Mutating a minibinder against GlcG

The target is the GlcG protein from Desulfovibrionaceae.

Target sequence: MHQTLPASNLLDLMGKVENEAGQGPPVCVAVVNASGKLAAFWGMDGTPDRVVTIAQNKAYTAMRMGTSTKAFRERLQREQLAASDFCDTSLTPLEGGIPLMGVNGRCIGGLGVSGRKTSDDHDLAVRLTDILQRALAD

Starting binder sequence: MKPSKFELVANLEFYDPNGKYHDYRLHIINPSDDEDEDDKDYKKLKKKMKKMIKEIIEKYEKENR

Co-folded model of the target and the binder:
Amino acid sequence: MHQTLPASNLLDLMGKVENEAGQGPPVCVAVVNASGKLAAFWGMDGTPDRVVTIAQNKAYTAMRMGTSTKAFRERLQREQLAASDFCDTSLTPLEGGIPLMGVNGRCIGGLGVSGRKTSDDHDLAVRLTDILQRALAD
Amino acid sequence: MKPSKFELVANLEFYDPNGKYHDYRLHIINPSDDEDEDDKDYKKLKKKMKKMIKEIIEKYEKENR
């Protein structure tokens, strides 16, 4: 573990969430670090409290698996497994989680979006991750 | 003092001029990453957070005029 997730970069990202989300239902965005601990969280106006855990679990799953939660869902389908087979109740196959990759290609955390259709959550998570990873490269 | 962990929290709850309720939640947590890290410039982070809150409030003031 070499690269970190600076709080300043995370705060700048959260300030862009509303503009990137655009029209539609409000979202929650969560970022976990490489230890799986919450590093940042933004809940847009009107976001139900119940989606907070979902966003965190998406971020956690993407970090743990080193892949998007979409790719994790596809793996479960291909291998005829359930997420519960991994013996970790925080794992979710719901789309909207993207791993955060450091400059050396190692997973340094995860980003999760919840509050919309899971395909829309995924698309937003990809955009937010691109923004964050560009800032980290600087 | 060893501020290896801290959390900056802003909960912004208000009624806009049309009487609609709004509730924003922002959390920034500074967990140790590589080692017991240097503290971030807490003052800078707090200033950035205040700016974000101000921009949120100004947005609703503009949209309701």

All structures and outcomes here come from computed predictions of the interface, and none from measurement.

Round 1 makes D23K in the binder's second strand, and it comes out ahead in the prediction. The starting design has no reliable placement on the target, whereas the mutant docks with a backbone hydrogen bond between K23 and target D45. Removing a negative charge near that aspartate may relieve repulsion, though there are no earlier contacts to compare. The mutant becomes the template, the best design so far, on which new mutations are made.

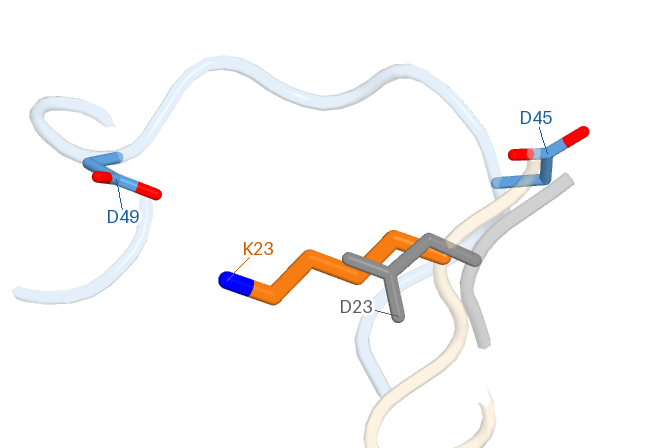
D23K beside target D45 and D49, with the old side chain gray, the new one orange and target residues blue. Each close-up shows one of several predicted models, with close polar atoms joined by dashes; the text counts only contacts that most of the models share.

Round 2 tries Y24N+K48D, which is predicted to weaken binding. In the template, Y24 rests against target W42 and D45, while K48 on the binder's helix lies against target L11 and forms a salt bridge with target D12. The mutant cannot be placed with confidence. Losing the aromatic ring or setting an acid opposite D12 could each be responsible, and neither mutation is kept.

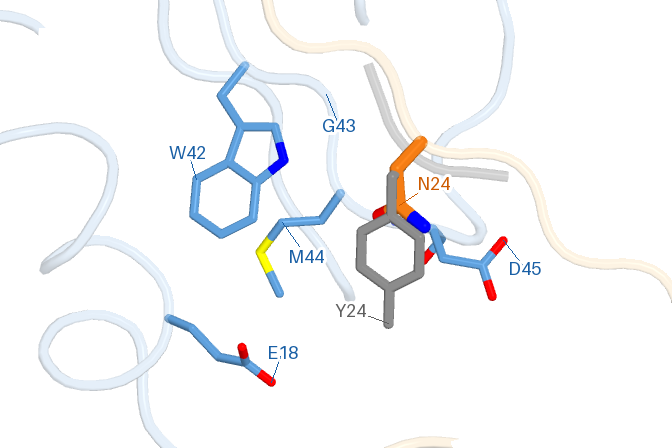
Y24N with target E18, W42, M44 and D45.

In round 3, I28V+I29A+L45S comes out ahead in the prediction. V28 stays against target A7 and L11, trading L10 for A40. A29 gives up side-chain packing on target L38 and A39 but keeps the backbone hydrogen bond to A39. S45 replaces leucine's packing on target A7 and S8 with a hydrogen bond to the S8 backbone. Binder H27 shifts its packing from target F41 to L38, and binder D41 gains contact with target P6 and a hydrogen bond to the A7 backbone. Smaller side chains may let the binder settle closer. All three mutations enter the template.

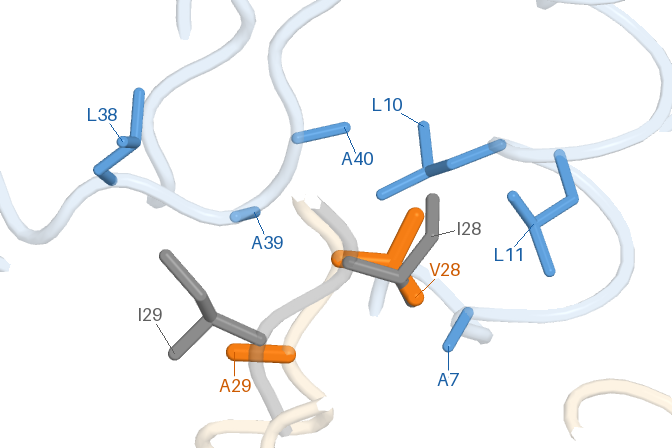
I28V and I29A among target A7, L10, L11, L38, A39 and A40.

Round 4 introduces D41Y and falls behind in the prediction. Binder D41 hydrogen bonds to the backbone of target A7 and S8 and to the S8 side chain. These residues begin a helix, where exposed backbone NH groups suit a small, negatively charged acceptor. Tyrosine probably cannot cap the helix this way, and the mutant has no dependable docked position. D41 stays.

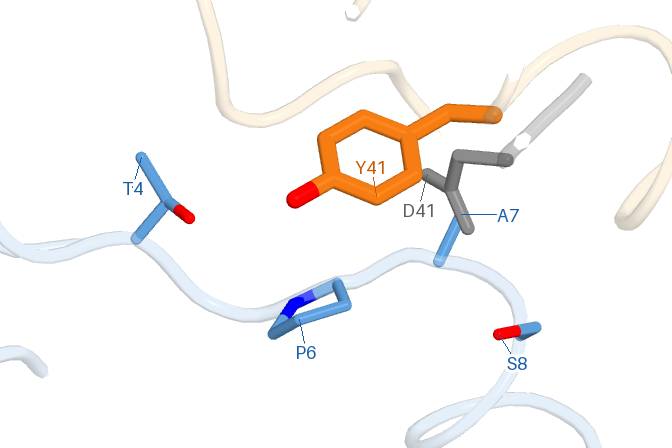
D41Y near target T4, P6, A7 and S8.

Round 5, Y24F+L26A, is predicted to weaken binding. F24 still meets target D45 but loses W42. A26 retains target W42 but no longer reaches L11 and M14. Uncovering this hydrophobic patch is a plausible cost, although it cannot be separated from the loss of the tyrosine hydroxyl. The template is unchanged.

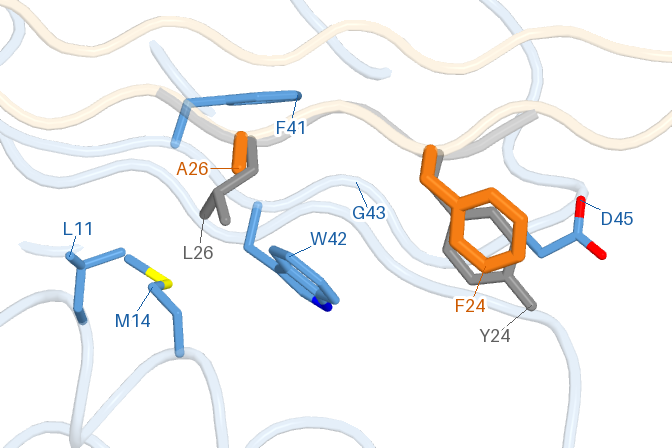
Y24F and L26A with target L11, M14, W42 and D45.

With D41I+I56T, round 6 comes out behind in the prediction. Isoleucine's side chain cannot accept the hydrogen bonds that D41 receives from target A7 and S8, and threonine offers target W42 less nonpolar surface than I56 does. No convincing complex emerges. The result fits the helix-capping explanation from round 4, though I56T may contribute, and both mutations are dropped.

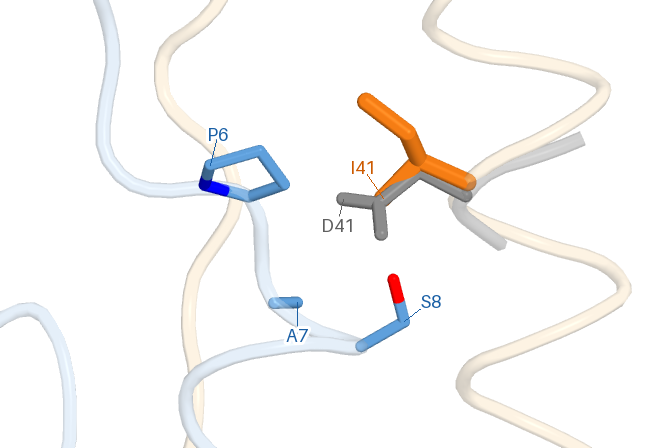
D41I beside target P6, A7 and S8.

Round 7 makes V28L, which is predicted to weaken binding greatly. Binder V28 nestles against target A7, L11 and A40, and with leucine the binder's placement becomes uncertain. Size alone is an unlikely cause, since the equally large isoleucine fits here in an earlier template. Valine and isoleucine both branch at the beta carbon and favor strands, so shape may be what matters. V28 remains.

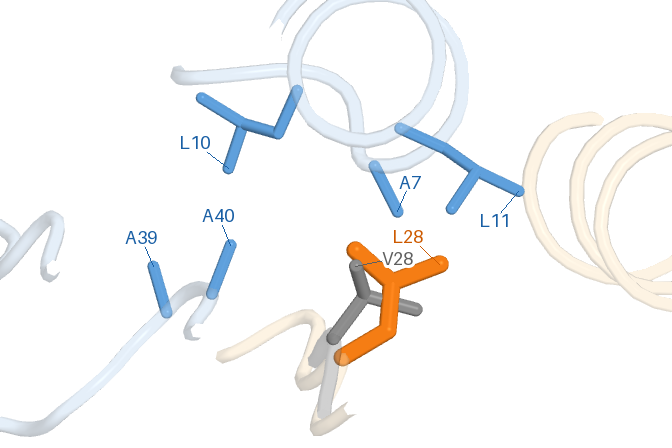
V28L among target A7, L10, L11, A39 and A40.

Round 8 combines H27F+M52I, and the pair is predicted to strengthen binding. F27 keeps the backbone hydrogen bond with target F41 and covers target L38, A39 and A40, where histidine packs only against L38. On the binder's helix, I52 meets target G15 and W42 in place of methionine's contact with M14. Either may improve the nonpolar fit, and both are carried forward.

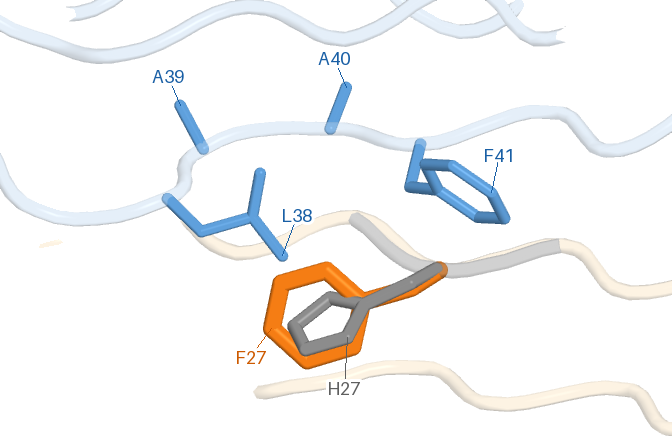
H27F along target L38, A39, A40 and F41.

In round 9, Y21L+K44E+I56L comes out behind in the prediction. Binder position 21 only grazes target D45 before and after. E44 mostly loses lysine's contact with target S8, and L56 only brushes target W42, against which I56 sits firmly. These looser contacts may outweigh gains elsewhere, including binder Y24 on target M44 and a hydrogen bond from binder K48 to the target S8 backbone. The set is not adopted.

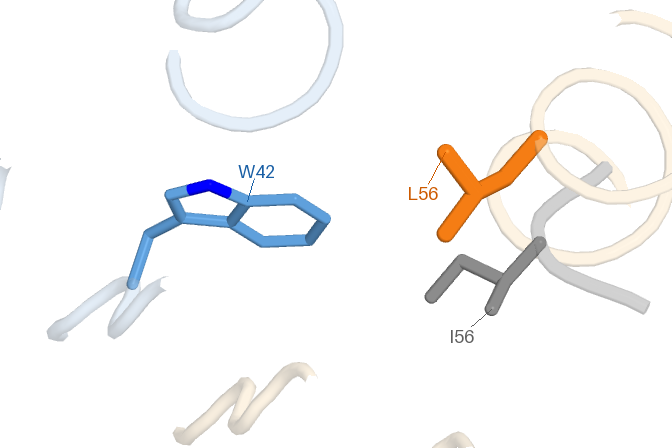
I56L next to target W42.

Round 10 tries L12I+Y21L+I56L, which comes out ahead in the prediction. I12, in the binder's first strand, now just reaches target W42. L21 remains marginal at target D45, and L56 lightly touches target E18 and W42. Binder Y24 gains a hydrogen bond to target E18 and packing against E18 and M44. Since Y21L and I56L also appear in round 9, the difference lies in adding L12I, keeping K44, or both. All three mutations join the template.

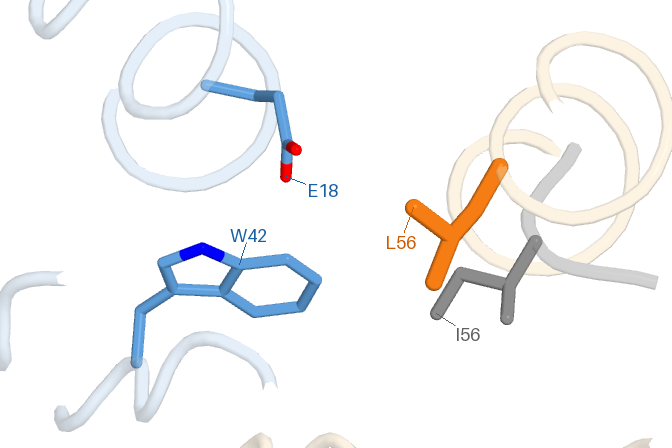
I56L with target E18 and W42.

Round 11, Y24K+V28W, lands far behind in the prediction. Lysine removes the ring that spans target E18, W42, M44 and D45, while tryptophan brings a bulky ring to valine's place against target A7 and L11. The binder no longer docks reliably. Round 7 makes position 28 a likely culprit, but the two effects are not separated. The template stands.

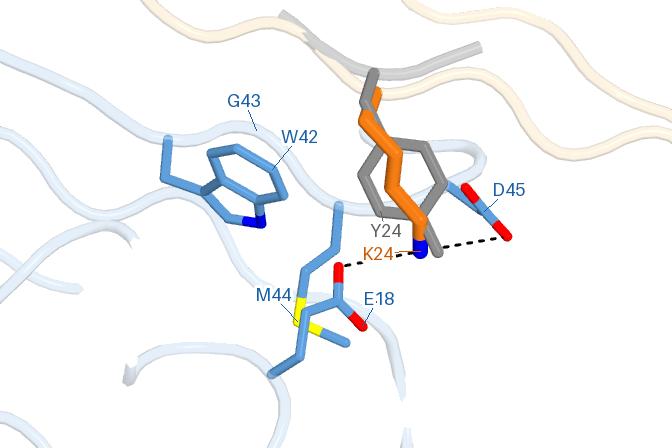
Y24K among target E18, W42, M44 and D45.

Round 12 applies R25M+F27A+K48E and is predicted to weaken binding. M25 preserves arginine's packing on target F41 and its backbone hydrogen bond with target G43. A27 keeps its backbone bond to target F41 but leaves L38, A39 and A40 uncovered. E48 turns the salt bridge with target D12 into a close pair of negative charges. The latter two changes look the more costly, and none of the three is kept.

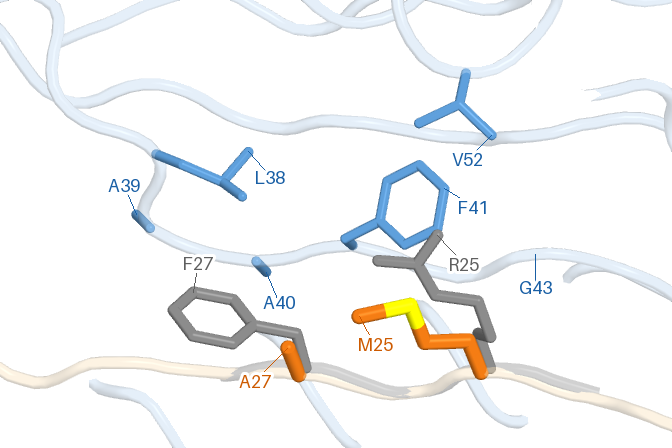
R25M and F27A with target L38, A39, A40, F41 and G43.

In round 13, Y24R+A29G+K44R comes out about level in the prediction. R24 replaces tyrosine's hydrogen bond to target E18 with a salt bridge and still lies against W42 and M44. G29 keeps the backbone bond to target A39, while R44 only skims target S8. Binder K23 gains contacts with target D45 as binder H22 loses them, and binder M49 leaves target L11. Gains and losses may cancel, and the template stays as it is.

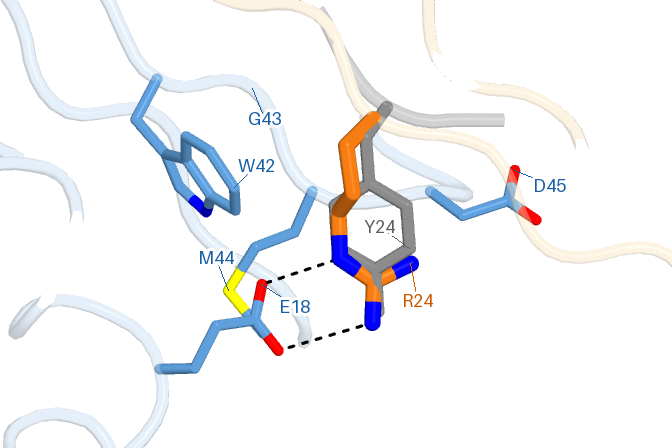
Y24R near target E18, W42, M44 and D45.

Round 14 makes A10L, which is predicted to weaken binding sharply. Neither side chain at this position in the binder's first strand has a lasting contact with the target. Binder Y24 nevertheless loses its hold on target E18 and M44, while binder L56 settles onto target W42. Direct contacts do not explain the result, but a larger side chain may disturb the binder's own packing. A10 is retained.

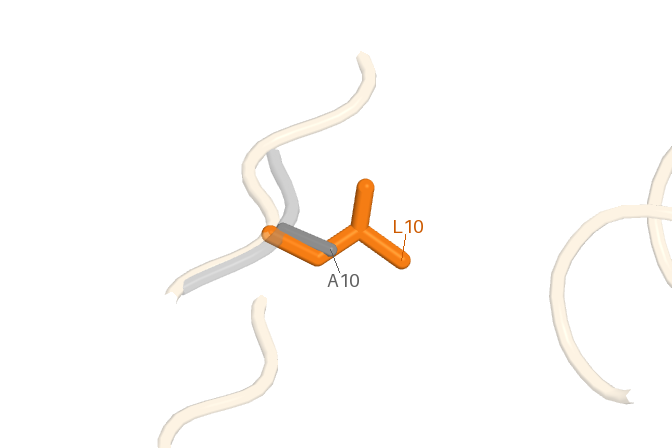
A10L in the binder, with no target residue close enough to draw.

With H22K+E35P, round 15 moves ahead in the prediction. K22 forms a salt bridge with target D45 where histidine makes a hydrogen bond, and binder K23 gains a backbone-to-backbone bond with the same residue. Binder Y24 loses its packing on target E18. Binder position 35 has no steady target contact either way. The charge pair is the more visible explanation, though proline could act through the binder's helix. Both mutations pass into the template.

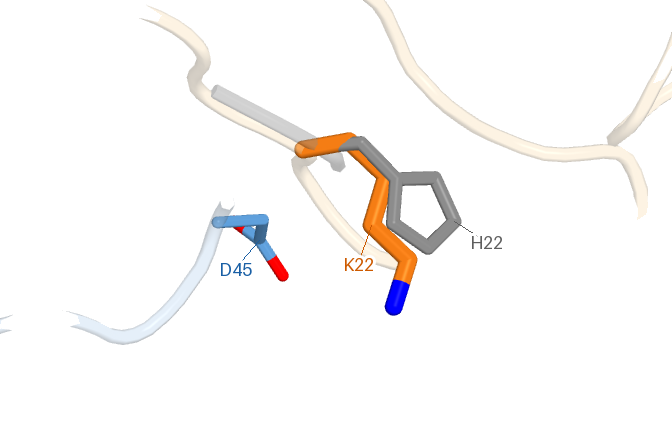
H22K beside target D45.

Round 16 introduces F27P and comes out far behind in the prediction. Proline has no backbone NH to donate, and the strand-pairing hydrogen bond from position 27 to target F41 disappears. The binder shifts: P27 meets target A7, L10 and A40, binder R25 now pairs with target F41, and binder K23 loses its bonds to target D45. This suggests that proline pushes the paired strands out of register. The template keeps F27.

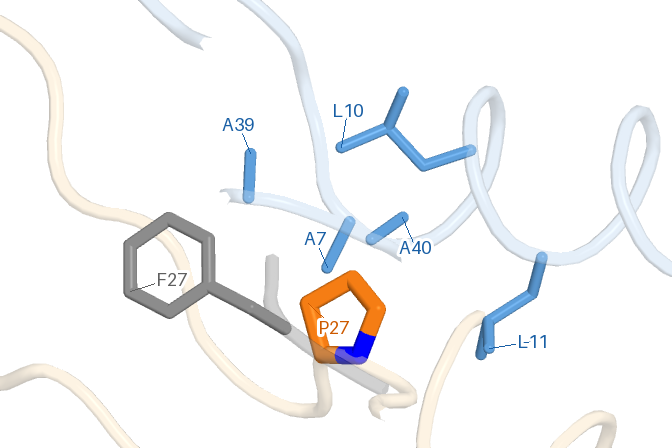
F27P with target A7, L10, L11, A39 and A40, the old binder laid onto the new pose.

Round 17 changes binder loops with P17G+D33T+N64G and is predicted to strengthen binding. Positions 17 and 64 have no persistent target contact before or after, and T33 only just reaches target T4. Elsewhere, binder Y24 regains packing on target E18, binder Y60 hydrogen bonds to E18, and binder L56 rests on target W42. The effect may be indirect, as the mutated residues' own contacts explain little. All three are carried forward.

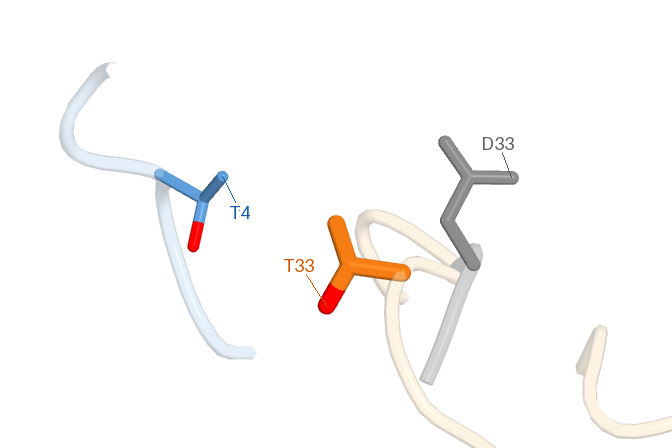
D33T near target T4.

Round 18, P31L+Y60F, comes out behind in the prediction. Binder P31 lies against target T4, L5 and P6, whereas L31 leaves that segment for target K37. F60 still touches target E18 but lacks the hydroxyl that hydrogen bonds to it. Either loss could account for the result, and neither mutation is kept.

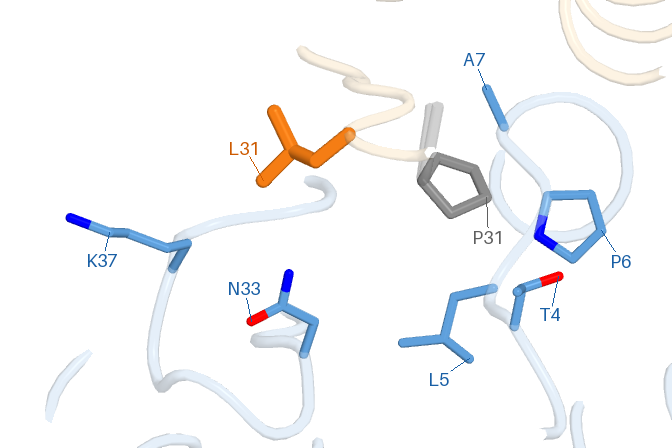
P31L with target T4, L5, P6 and K37.

The best design is the template from round 17, which comes out far ahead of the start in the prediction and has a confidently modelled interface. It carries L12I+P17G+Y21L+H22K+D23K+H27F+I28V+I29A+D33T+E35P+L45S+M52I+I56L+N64G.

Final binder sequence: MKPSKFELVANIEFYDGNGKLKKYRLFVANPSTDPDEDDKDYKKSKKKMKKIIKELIEKYEKEGR

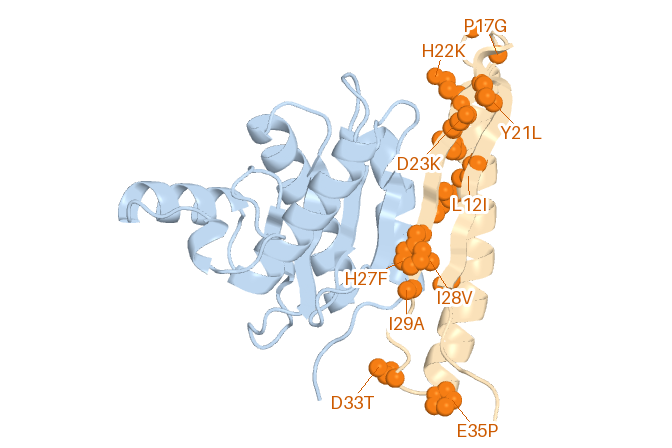
The final complex, with the target pale blue, the binder pale orange and side chains that differ from the start as orange spheres.

Against this target, the predictions favor a binder strand that pairs with the target segment from A39 to D45, through the backbone of binder positions 23, 25, 27 and 29. Along that strand they favor lysines at 22 and 23 near target D45, leucine at 26 over target L11, M14 and W42, phenylalanine at 27 over target L38 to A40, and a beta-branched residue at 28 against target A7 and L11. Binder position 24 appears to suit a side chain that can both cover target W42 and bond to E18, such as tyrosine or possibly arginine.

On the binder's helix, the favored pattern is aspartate at 41 and serine at 45 bonding to the start of the target helix, lysine at 48 opposite target D12, aliphatic residues at 52 and 56 around target W42, and tyrosine at 60 toward target E18. In the preceding loop, binder P31 covers target T4 to P6. Many of these preferences come from grouped mutations and are less certain individually.

The predictions argue against proline at binder position 27, leucine and probably tryptophan at 28, and a bulky uncharged residue in place of D41. Sets that put an acid at 48 or trim 26 or 27 to alanine also fall behind. Leucine at binder position 10 is strongly disfavored too, even though it makes no steady contact with the target.